Biochemist: A lone tryptophan stands out among the charged side chains of this helical site. The target is a bacterial rubrerythrin diiron-binding domain-containing protein, and the starting design is a 72-residue minibinder.

Target: MENSMVTDQDKTLEALQIAIQMEIDGKEYYLKASQESSNELGKKLLKSLAAEEDIHRQKFEEIYETTRNKSAWPTTDFQPDGGKRLRTIFARTTEEMGSNIMAPATELEAVQTAMNMENKTHDFYKSQGGNAAYDAERDFYETLAAEEKEHHLVLLDYFEYLKDPAGWFVKTEHPSLDGG

Starting binder: MSPEKRAATDAILADMIRQLDAVRARKASMSPAELAAEVDRLQRQLKALRFYAPEYDTESLVDFIYQLRRMR

Computed backbone of the complex, before any changes:
């Protein structure tokens, strides 16, 4: 039957092509969102997210070419920082900006779209790791799934900060006095 | 940075890491108000460290405090 072309290698390469396109789309989205952001945190954070998506794209393209040429998923030395850079950008920039910020509804909507995009990307990588043909393949997808989960968490922090900047700096003993 | 100042800064860093680890270990049993108080205290220590040794890399402490604030 014609499906002799649908092998484990064919499925692996097809998933890599999907991953590459998702990372391209994510990078483009984040670059545009960074340019349109209303504040310094959005500009820095979204630009850093775009750079991370581009690193992911590069790694997937390298793996695609190696796997296609050598019929095996390469062992990679990809060791991301677990979101440390994103979180430190967030923490330091919010210290500088404080509570006196306002974001338009369009930026809140853009951040929600980004969070949904990260959830879908995370779920795809998690699924690919669960169905992986090679140990190196599973490990790489699990690493990327963790990266995309952290992207979602940082975006959620940003969304919540934009909705309630004062609340991000939660008062220690008497939260009801905040309105005072 | 002088060797003496570096040694003092390293000791402060080690002590802050011990405190952060202790808060992280207790976090699940803390109320939001208790956690916020501990985070604020550690944030003040971080600010003091940045003032004392501005050339020292405190990025890991910044990140550790951020993650404590997020998780609850």
């Amino acid at each position: 039957m014609e499906n002799s072309m649908v092998t484990d290698q064919d499925k692996t390469l097809e998933a890599l092509q999907i991953a590459i396109q998702m990372e391209i789309d994510g990078k483009e989205y984040y670059l545009k969102a960074s340019q349109e952001s209303s504040n310094e945190l959005g500009k820095k954070l979204l630009k850093s997210l775009a750079a991370e998506e581009d690193i992911h794209r590069q790694k997937f393209e390298e793996i695609y070419e190696t796997t296609r040429n050598k019929s095996a998923w390469p062992t990679t030395d990809f060791q991301p920082d677990g979101g440390k850079r994103l979180r430190t950008i967030f923490a330091r920039t919010t210290e500088e900006m404080g509570s006196n910020i306002m974001a338009p509804a369009t930026e809140l909507e853009a951040v929600q779209t980004a969070m949904n995009m990260e959830n879908k990307t995370h779920d795809f990588y998690k699924s690919q790791g669960g169905n992986a043909a090679y140990d190196a393949e599973r490990d790489f997808y699990e690493t990327l799934a963790a990266e995309e989960k952290e992207h979602h968490l940082v975006l959620l922090d940003y969304f919540e900060y934009l909705k309630d900047p004062a609340g991000w700096f939660v008062k220690t003993e008497h939260p009801s006095l905040d309105g005072g | 940075m002088s060797p003496e100042k570096r040694a003092a800064t390293d000791a402060i860093l080690a002590d802050m890491i011990r405190q952060l680890d202790a808060v992280r270990a207790r976090k699940a049993s803390m109320s939001p108000a208790e956690l916020a108080a501990e985070v604020d205290r550690l944030q003040r220590q971080l600010k003091a460290l940045r003032f004392y040794a501005p050339e020292y890399d405190t990025e890991s402490l910044v990140d550790f405090i951020y993650q404590l604030r997020r998780m609850r």

How do they meet?

Structural biologist: Mainly through the binder's third helix, with help from its second. All structures and changes in binding here are computed, and none is measured. Residues numbered up to 72 are the binder's; higher numbers, like that tryptophan, Trp168, are the target's.

Biochemist: With the starting design as the incumbent, what about p.Arg69Gln and p.Arg70His?

Structural biologist: In the third helix, Arg69 rests against Trp168, while Arg70 forms salt bridges with Glu150 and Asp157, touches Leu153 and sits near the like-charged Arg87. The mutant underperforms in silico. It cannot be placed reliably, but losing positive charge beside those acids is a plausible cost.

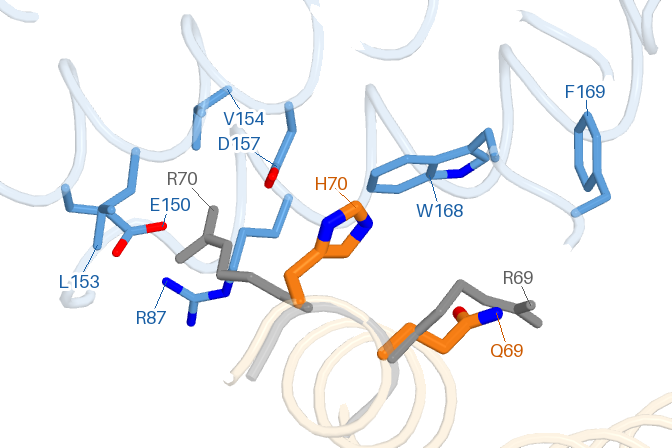
Swaps p.Arg69Gln and p.Arg70His on the incumbent's pose near Glu150, Asp157 and Trp168, with old side chains gray, new ones orange and target residues blue. Throughout, dashed lines are the polar contacts of just the one model drawn; some don't hold up in repeat predictions, and the text doesn't count them.

Biochemist: And p.Gln43Tyr with p.Tyr66Gln?

Structural biologist: Gln43, in the second helix, hydrogen-bonds to Glu95. Tyr66, in the third, lies against Arg87, Phe90, Ala91 and Trp168 and hydrogen-bonds to Asp157. This pair is predicted to bind far more weakly. Its pose is uncertain, though glutamine probably cannot replace the ring's broad surface.

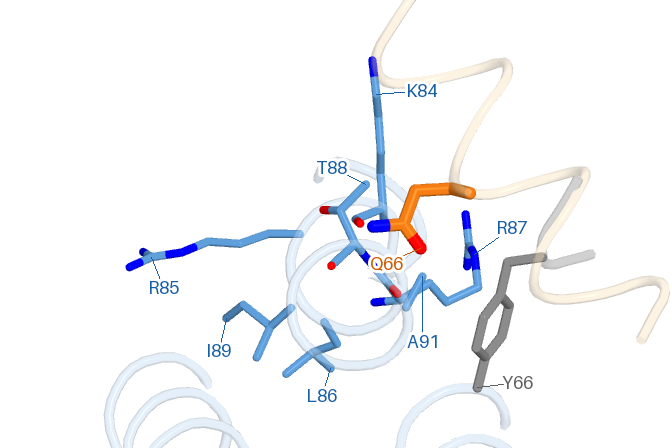
Swap p.Tyr66Gln on the incumbent's pose, near Arg87, Thr88 and Ala91.

Biochemist: What happens with p.Ala37Trp and p.Glu59Asp?

Structural biologist: Ala37, in the second helix, has no consistent contact; Glu59, in the third, leans on Lys84 and Thr88. The swaps are predicted to diminish binding. No trustworthy pose emerges. Aspartate keeps the charge but may fall short, or the added tryptophan may interfere.

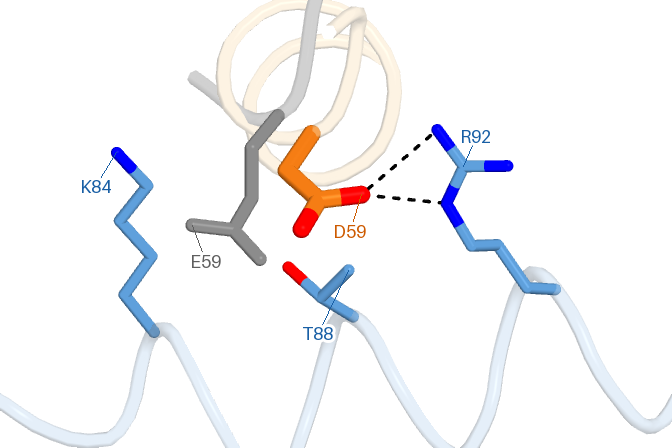
Swap p.Glu59Asp beside Lys84, Thr88 and Arg92.

Biochemist: How about p.Thr58Phe with p.Tyr66Phe?

Structural biologist: Thr58, in the loop before the third helix, grazes Arg92, and Tyr66 reaches Asp157 with its hydroxyl. The mutant underperforms badly in silico, with no dependable pose. Phenylalanine cannot make that hydrogen bond, so a ring alone may not suffice, although the loop swap could contribute.

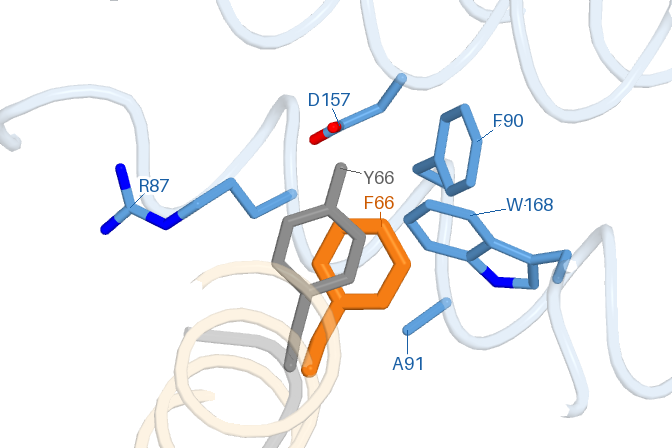
Swap p.Tyr66Phe on the incumbent's pose, among Phe90, Asp157 and Trp168.

Biochemist: Next, p.Ala37His and p.Glu59Arg?

Structural biologist: Again Ala37 has no regular partner, while Glu59 meets Lys84 and Thr88. Predicted binding is much weaker. The placement is unresolved, but arginine would bring positive charge to an already basic stretch of the target.

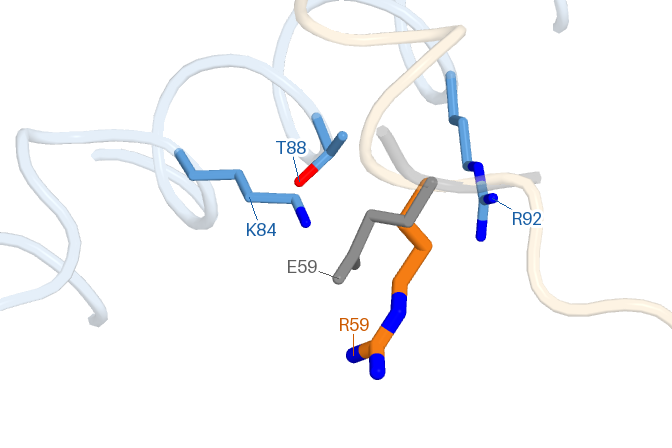
Swap p.Glu59Arg on the incumbent's pose, near Lys84, Thr88 and Arg92.

Biochemist: What of p.Tyr66Leu with p.Arg70Gly?

Structural biologist: The old residues, a helical turn apart, both engage Asp157. These swaps are predicted to diminish binding sharply. The model settles on no pose. Neither replacement offers the acid a polar side chain, and glycine may also loosen the helix.

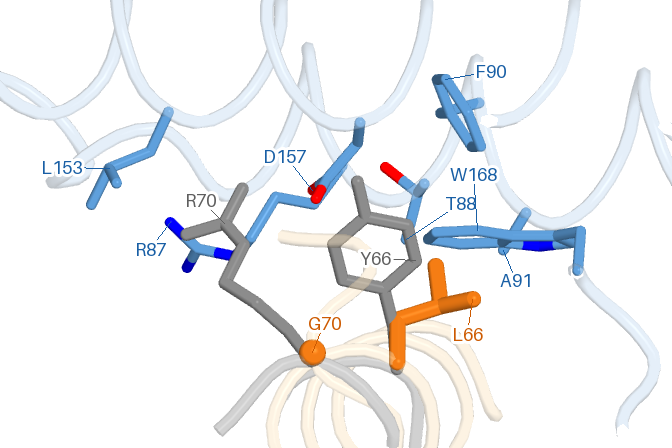
Swaps p.Tyr66Leu and p.Arg70Gly on the incumbent's pose, near Phe90, Leu153 and Asp157.

Biochemist: And p.Arg50Lys plus p.Glu59Arg?

Structural biologist: Arg50, in the second helix, pairs with Glu95 close to the like-charged Arg92; Glu59 contacts Lys84 and Thr88. The mutant is predicted to bind far more weakly, and its pose is doubtful. Both mutants carrying Arg59 fare poorly, which casts more suspicion on it than on the charge-preserving lysine.

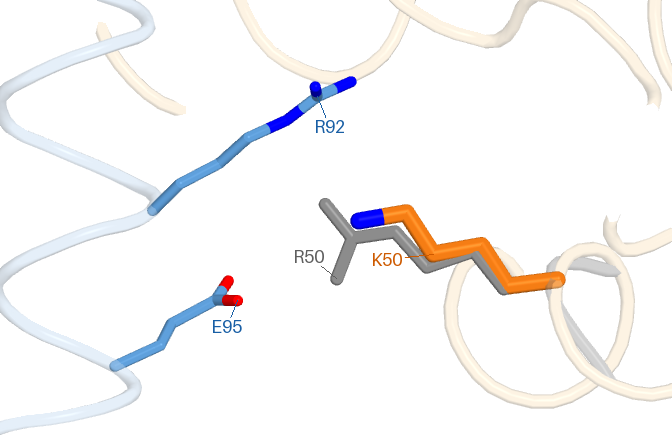
Swap p.Arg50Lys on the incumbent's pose, beside Arg92 and Glu95.

Biochemist: How do p.Tyr66Lys and p.Arg70Trp fare?

Structural biologist: Tyr66 covers the patch around Phe90, and Arg70 bridges Glu150 and Asp157. In silico the mutant underperforms by a wide margin. There is no credible pose, but ring and positive charge have effectively traded places, so each may face unsuitable partners.

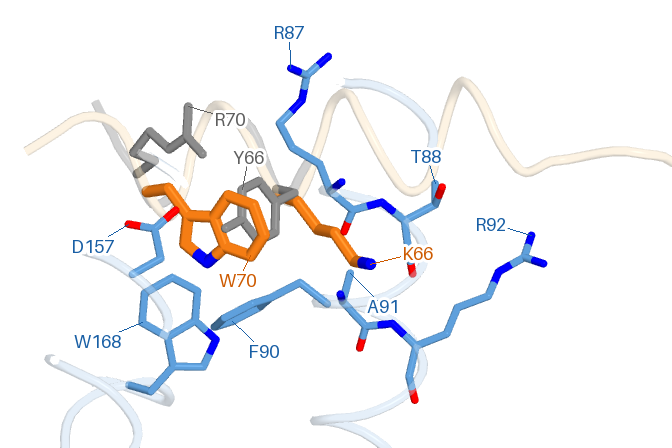
Swaps p.Tyr66Lys and p.Arg70Trp on the incumbent's pose, near Arg87, Asp157 and Trp168.

Biochemist: What about p.Ala37Ser with p.Tyr66Gln?

Structural biologist: Ala37 holds no lasting contact, whereas Tyr66 spans Arg87 to Trp168. Binding is predicted to be greatly diminished, again without a reliable pose. Gln66 has now fared poorly with different companions, which points toward the lost tyrosine.

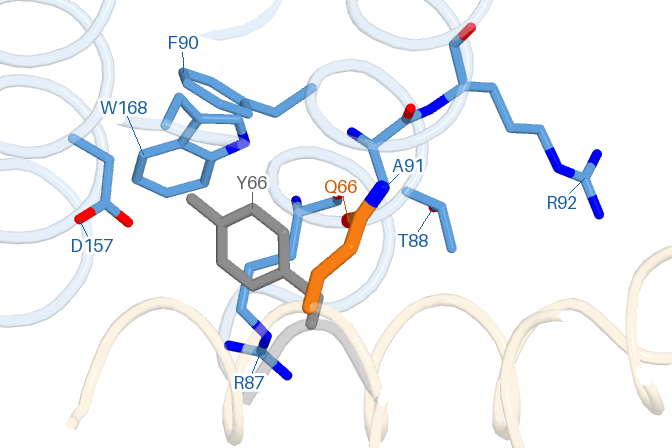
Swap p.Tyr66Gln on the incumbent's pose, among Arg87, Phe90 and Trp168.

Biochemist: And p.Ser60Asn with p.Gln67Leu?

Structural biologist: Both are in the third helix, where Ser60 hydrogen-bonds to Lys84 and Gln67 rests on Arg87. The mutant outperforms in silico and becomes the incumbent. Asn60 and Leu67 keep those same partners, and Ala36 gains contact with Val170. Leucine may suit the nonpolar stem of Arg87, but neither swap can be credited separately.

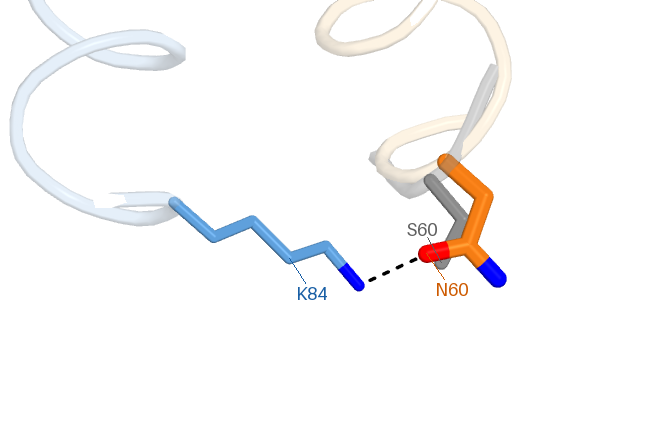
Swap p.Ser60Asn beside Lys84.

Biochemist: On that background, p.Arg50His and p.Val62Tyr?

Structural biologist: Arg50 has its salt bridge to Glu95, and Val62, in the third helix, touches Thr88. This mutant is predicted to bind more tightly, so both swaps carry forward. His50 hydrogen-bonds to Arg92. Tyr62 lies along Ala91, Arg92 and Glu95, hydrogen-bonding to the last, and Glu59 gains a backbone hydrogen bond with Thr88. Broader coverage by the ring could explain it, as could relieved repulsion near Arg92.

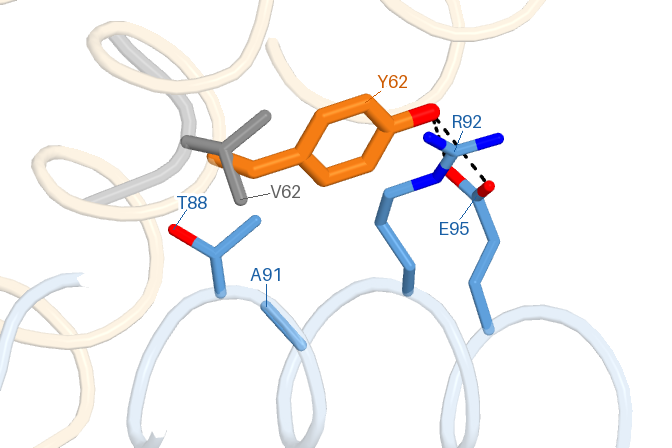
Swap p.Val62Tyr beside Thr88, Ala91, Arg92 and Glu95.

Biochemist: Then p.Arg24Ala, p.His50Arg and p.Thr58Asp?

Structural biologist: Neither Arg24, in the first helix, nor Thr58 has a steady partner in the incumbent, while His50 bonds to Arg92. The trio is predicted to boost binding, giving a new incumbent.

The pose shifts. Arg50 regains Glu95, Ala24 makes no regular contact, and Asp58 only brushes Arg92, but neighboring Asp57 forms a salt bridge with it. Tyr62 gains Thr88, and Arg70 comes near Arg87. The hydrogen bonds from Gln43 and Tyr62 to Glu95 go, as does the Ala36 contact. A more acidic loop may complement Arg92, though no swap is isolated.

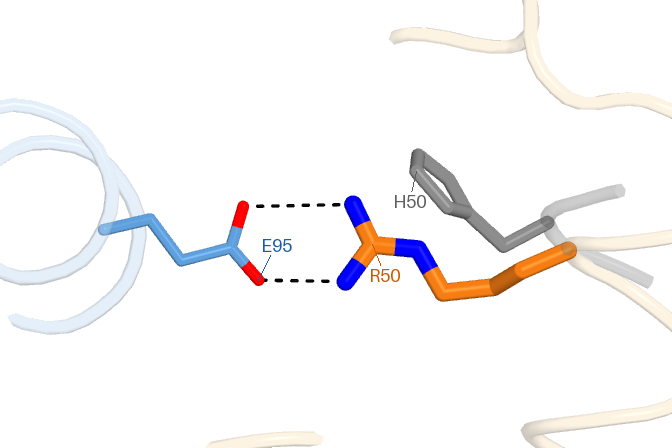
Swap p.His50Arg beside Glu95, with the previous binder laid onto the new pose.

Biochemist: What do p.Arg70Glu and p.Arg72Leu do?

Structural biologist: Arg70 still bridges Glu150 and Asp157; the terminal Arg72 skims Lys171, Pro175 and Asp178. The mutant is predicted to bind much more weakly than the incumbent. In a shifted pose, Leu72 meets Pro175, but Glu70 sits near Asp157, probably turning attraction into repulsion.

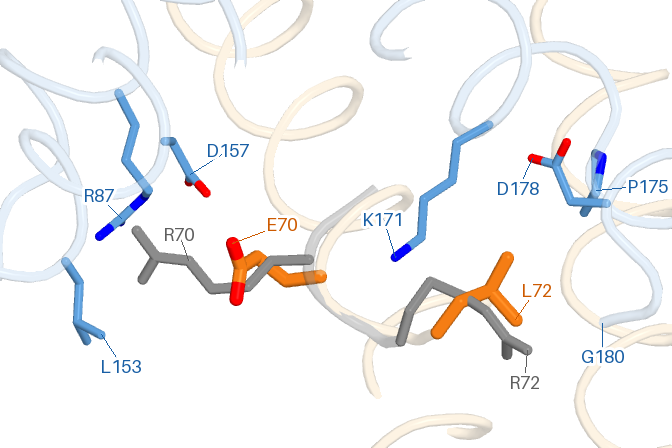
Swaps p.Arg70Glu and p.Arg72Leu near Asp157, Lys171 and Pro175.

Biochemist: And p.Arg50Asn with p.Arg70Ala?

Structural biologist: Arg50 pairs with Glu95, and Arg70 with Glu150 and Asp157. Here the mutant underperforms heavily in silico. Asn50 finds no stable partner and Ala70 hardly reaches Asp157. The binder shifts, bringing Arg69 to Glu95 and Phe169, which apparently cannot repay the lost salt bridges.

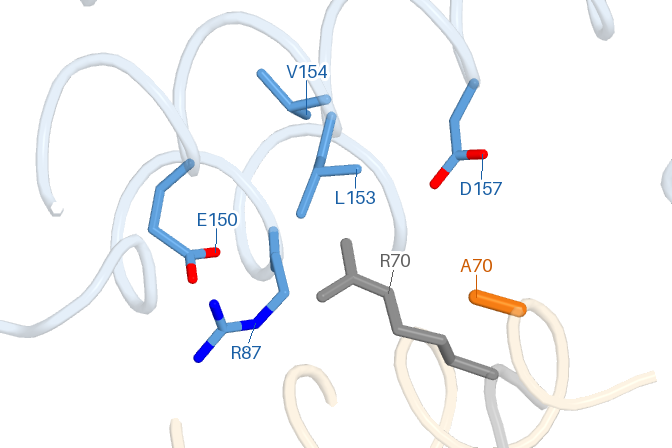
Swap p.Arg70Ala near Glu150, Leu153 and Asp157.

Biochemist: How about p.Arg50Gln, p.Asp57His and p.Arg72Lys?

Structural biologist: Arg50 and Asp57 form salt bridges with Glu95 and Arg92 respectively, while Arg72 makes only glancing contacts. Together the swaps are predicted to diminish binding steeply. Gln50 just grazes Glu95, and His57 and Lys72 hold nothing consistently. Losing those charge pairs together is the likeliest cause.

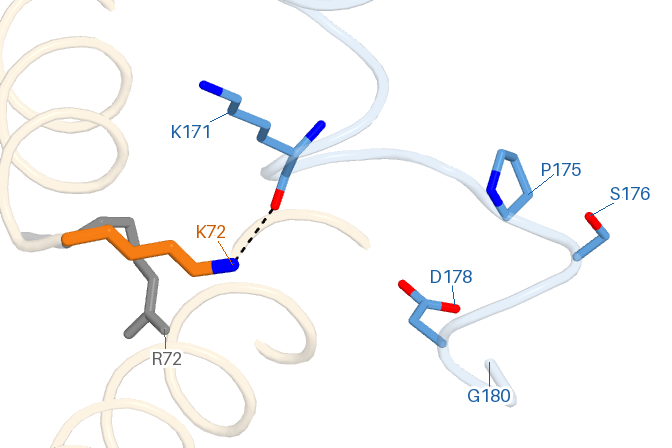
Swap p.Arg72Lys near Lys171, Pro175 and Asp178.

Biochemist: What about p.Tyr62Arg and p.Arg70Gln?

Structural biologist: Tyr62 covers Thr88, Ala91 and Arg92, and Arg70 holds its acidic partners. The prediction is for far weaker binding, with no convincing pose. Arg62 might repel Arg92, and neutral glutamine cannot form salt bridges.

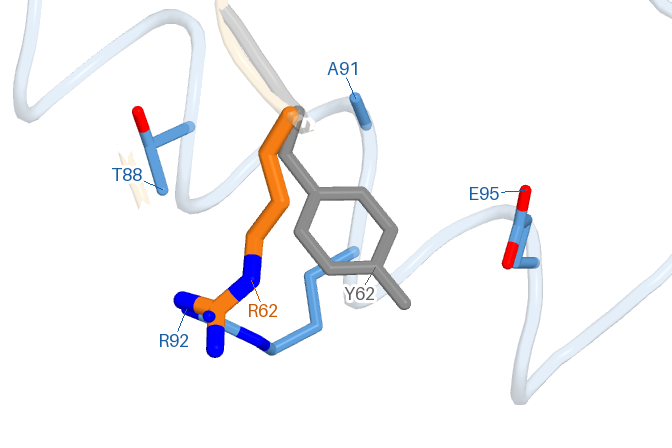
Swap p.Tyr62Arg on the incumbent's pose, near Thr88, Arg92 and Glu95.

Biochemist: And p.Asp57Gln with p.Tyr66Asp?

Structural biologist: Asp57 pairs with Arg92; Tyr66 now contacts Arg87 and Phe90, still hydrogen-bonding to Asp157. The mutant greatly underperforms in silico. Its placement is unclear, but it neutralizes the loop residue and would put an acid near Asp157 in place of the ring.

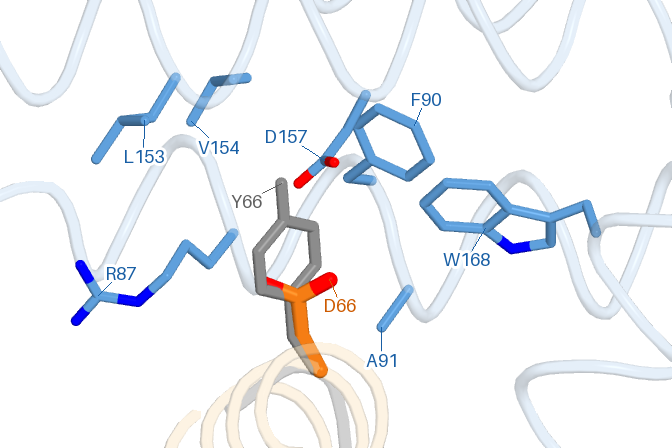
Swap p.Tyr66Asp on the incumbent's pose, near Arg87, Phe90 and Asp157.

Biochemist: What of p.Glu59Met, p.Tyr62Leu and p.Arg72Gln?

Structural biologist: Glu59 touches Thr88 and shares a backbone hydrogen bond with it, Tyr62 lies alongside, and Arg72 is marginally engaged. This mutant is predicted to bind much more weakly. Without a firm pose the cause stays open, though losing an acid and a ring along the basic stretch could matter.

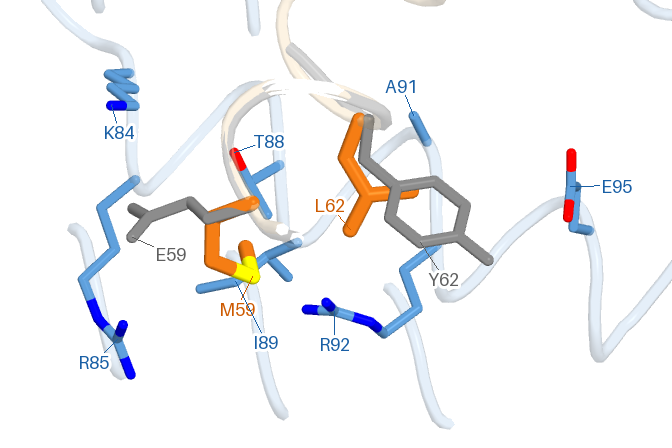
Swaps p.Glu59Met and p.Tyr62Leu on the incumbent's pose, near Lys84, Thr88 and Arg92.

Biochemist: Which design is best overall?

Structural biologist: The incumbent, carrying p.Arg24Ala, p.Thr58Asp, p.Ser60Asn, p.Val62Tyr and p.Gln67Leu. It is predicted to bind far more tightly than the start, with a confidently modelled interface.

Final binder: MSPEKRAATDAILADMIRQLDAVAARKASMSPAELAAEVDRLQRQLKALRFYAPEYDDENLYDFIYLLRRMR

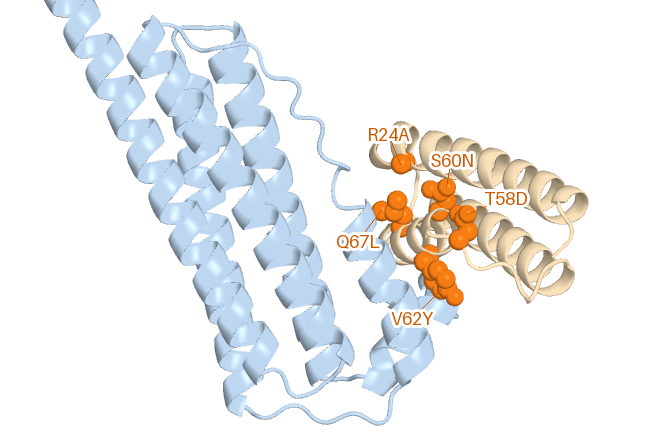
The whole final complex, with the target pale blue, the binder pale orange and side chains differing from the start as orange spheres.

Biochemist: So what does this target want?

Structural biologist: The predictions favor a helix with aromatic residues flanked by matched charges. Tyr66 offers a ring to Arg87 and Phe90 and a hydroxyl to Asp157, while Tyr62 covers Thr88, Ala91 and Arg92. Arg70 supplies a long positive side chain for Glu150 and Asp157. Arg50 does likewise for Glu95, although histidine there also appears in an improved mutant.

The basic stretch suits acidic and polar partners: Asp57 for Arg92, Asp63 for Arg87, Glu59 beside Thr88 and Asn60 for Lys84. Leu67 against Arg87 and Arg69 against Trp168, with a hydrogen bond to Thr172, complete the surface.

Since every mutant combines swaps, individual preferences remain inferences. Still, the predictions argue against replacing Tyr66, even with phenylalanine, removing or reversing the charge at 70, neutralizing 57, or putting arginine at 59 or 62.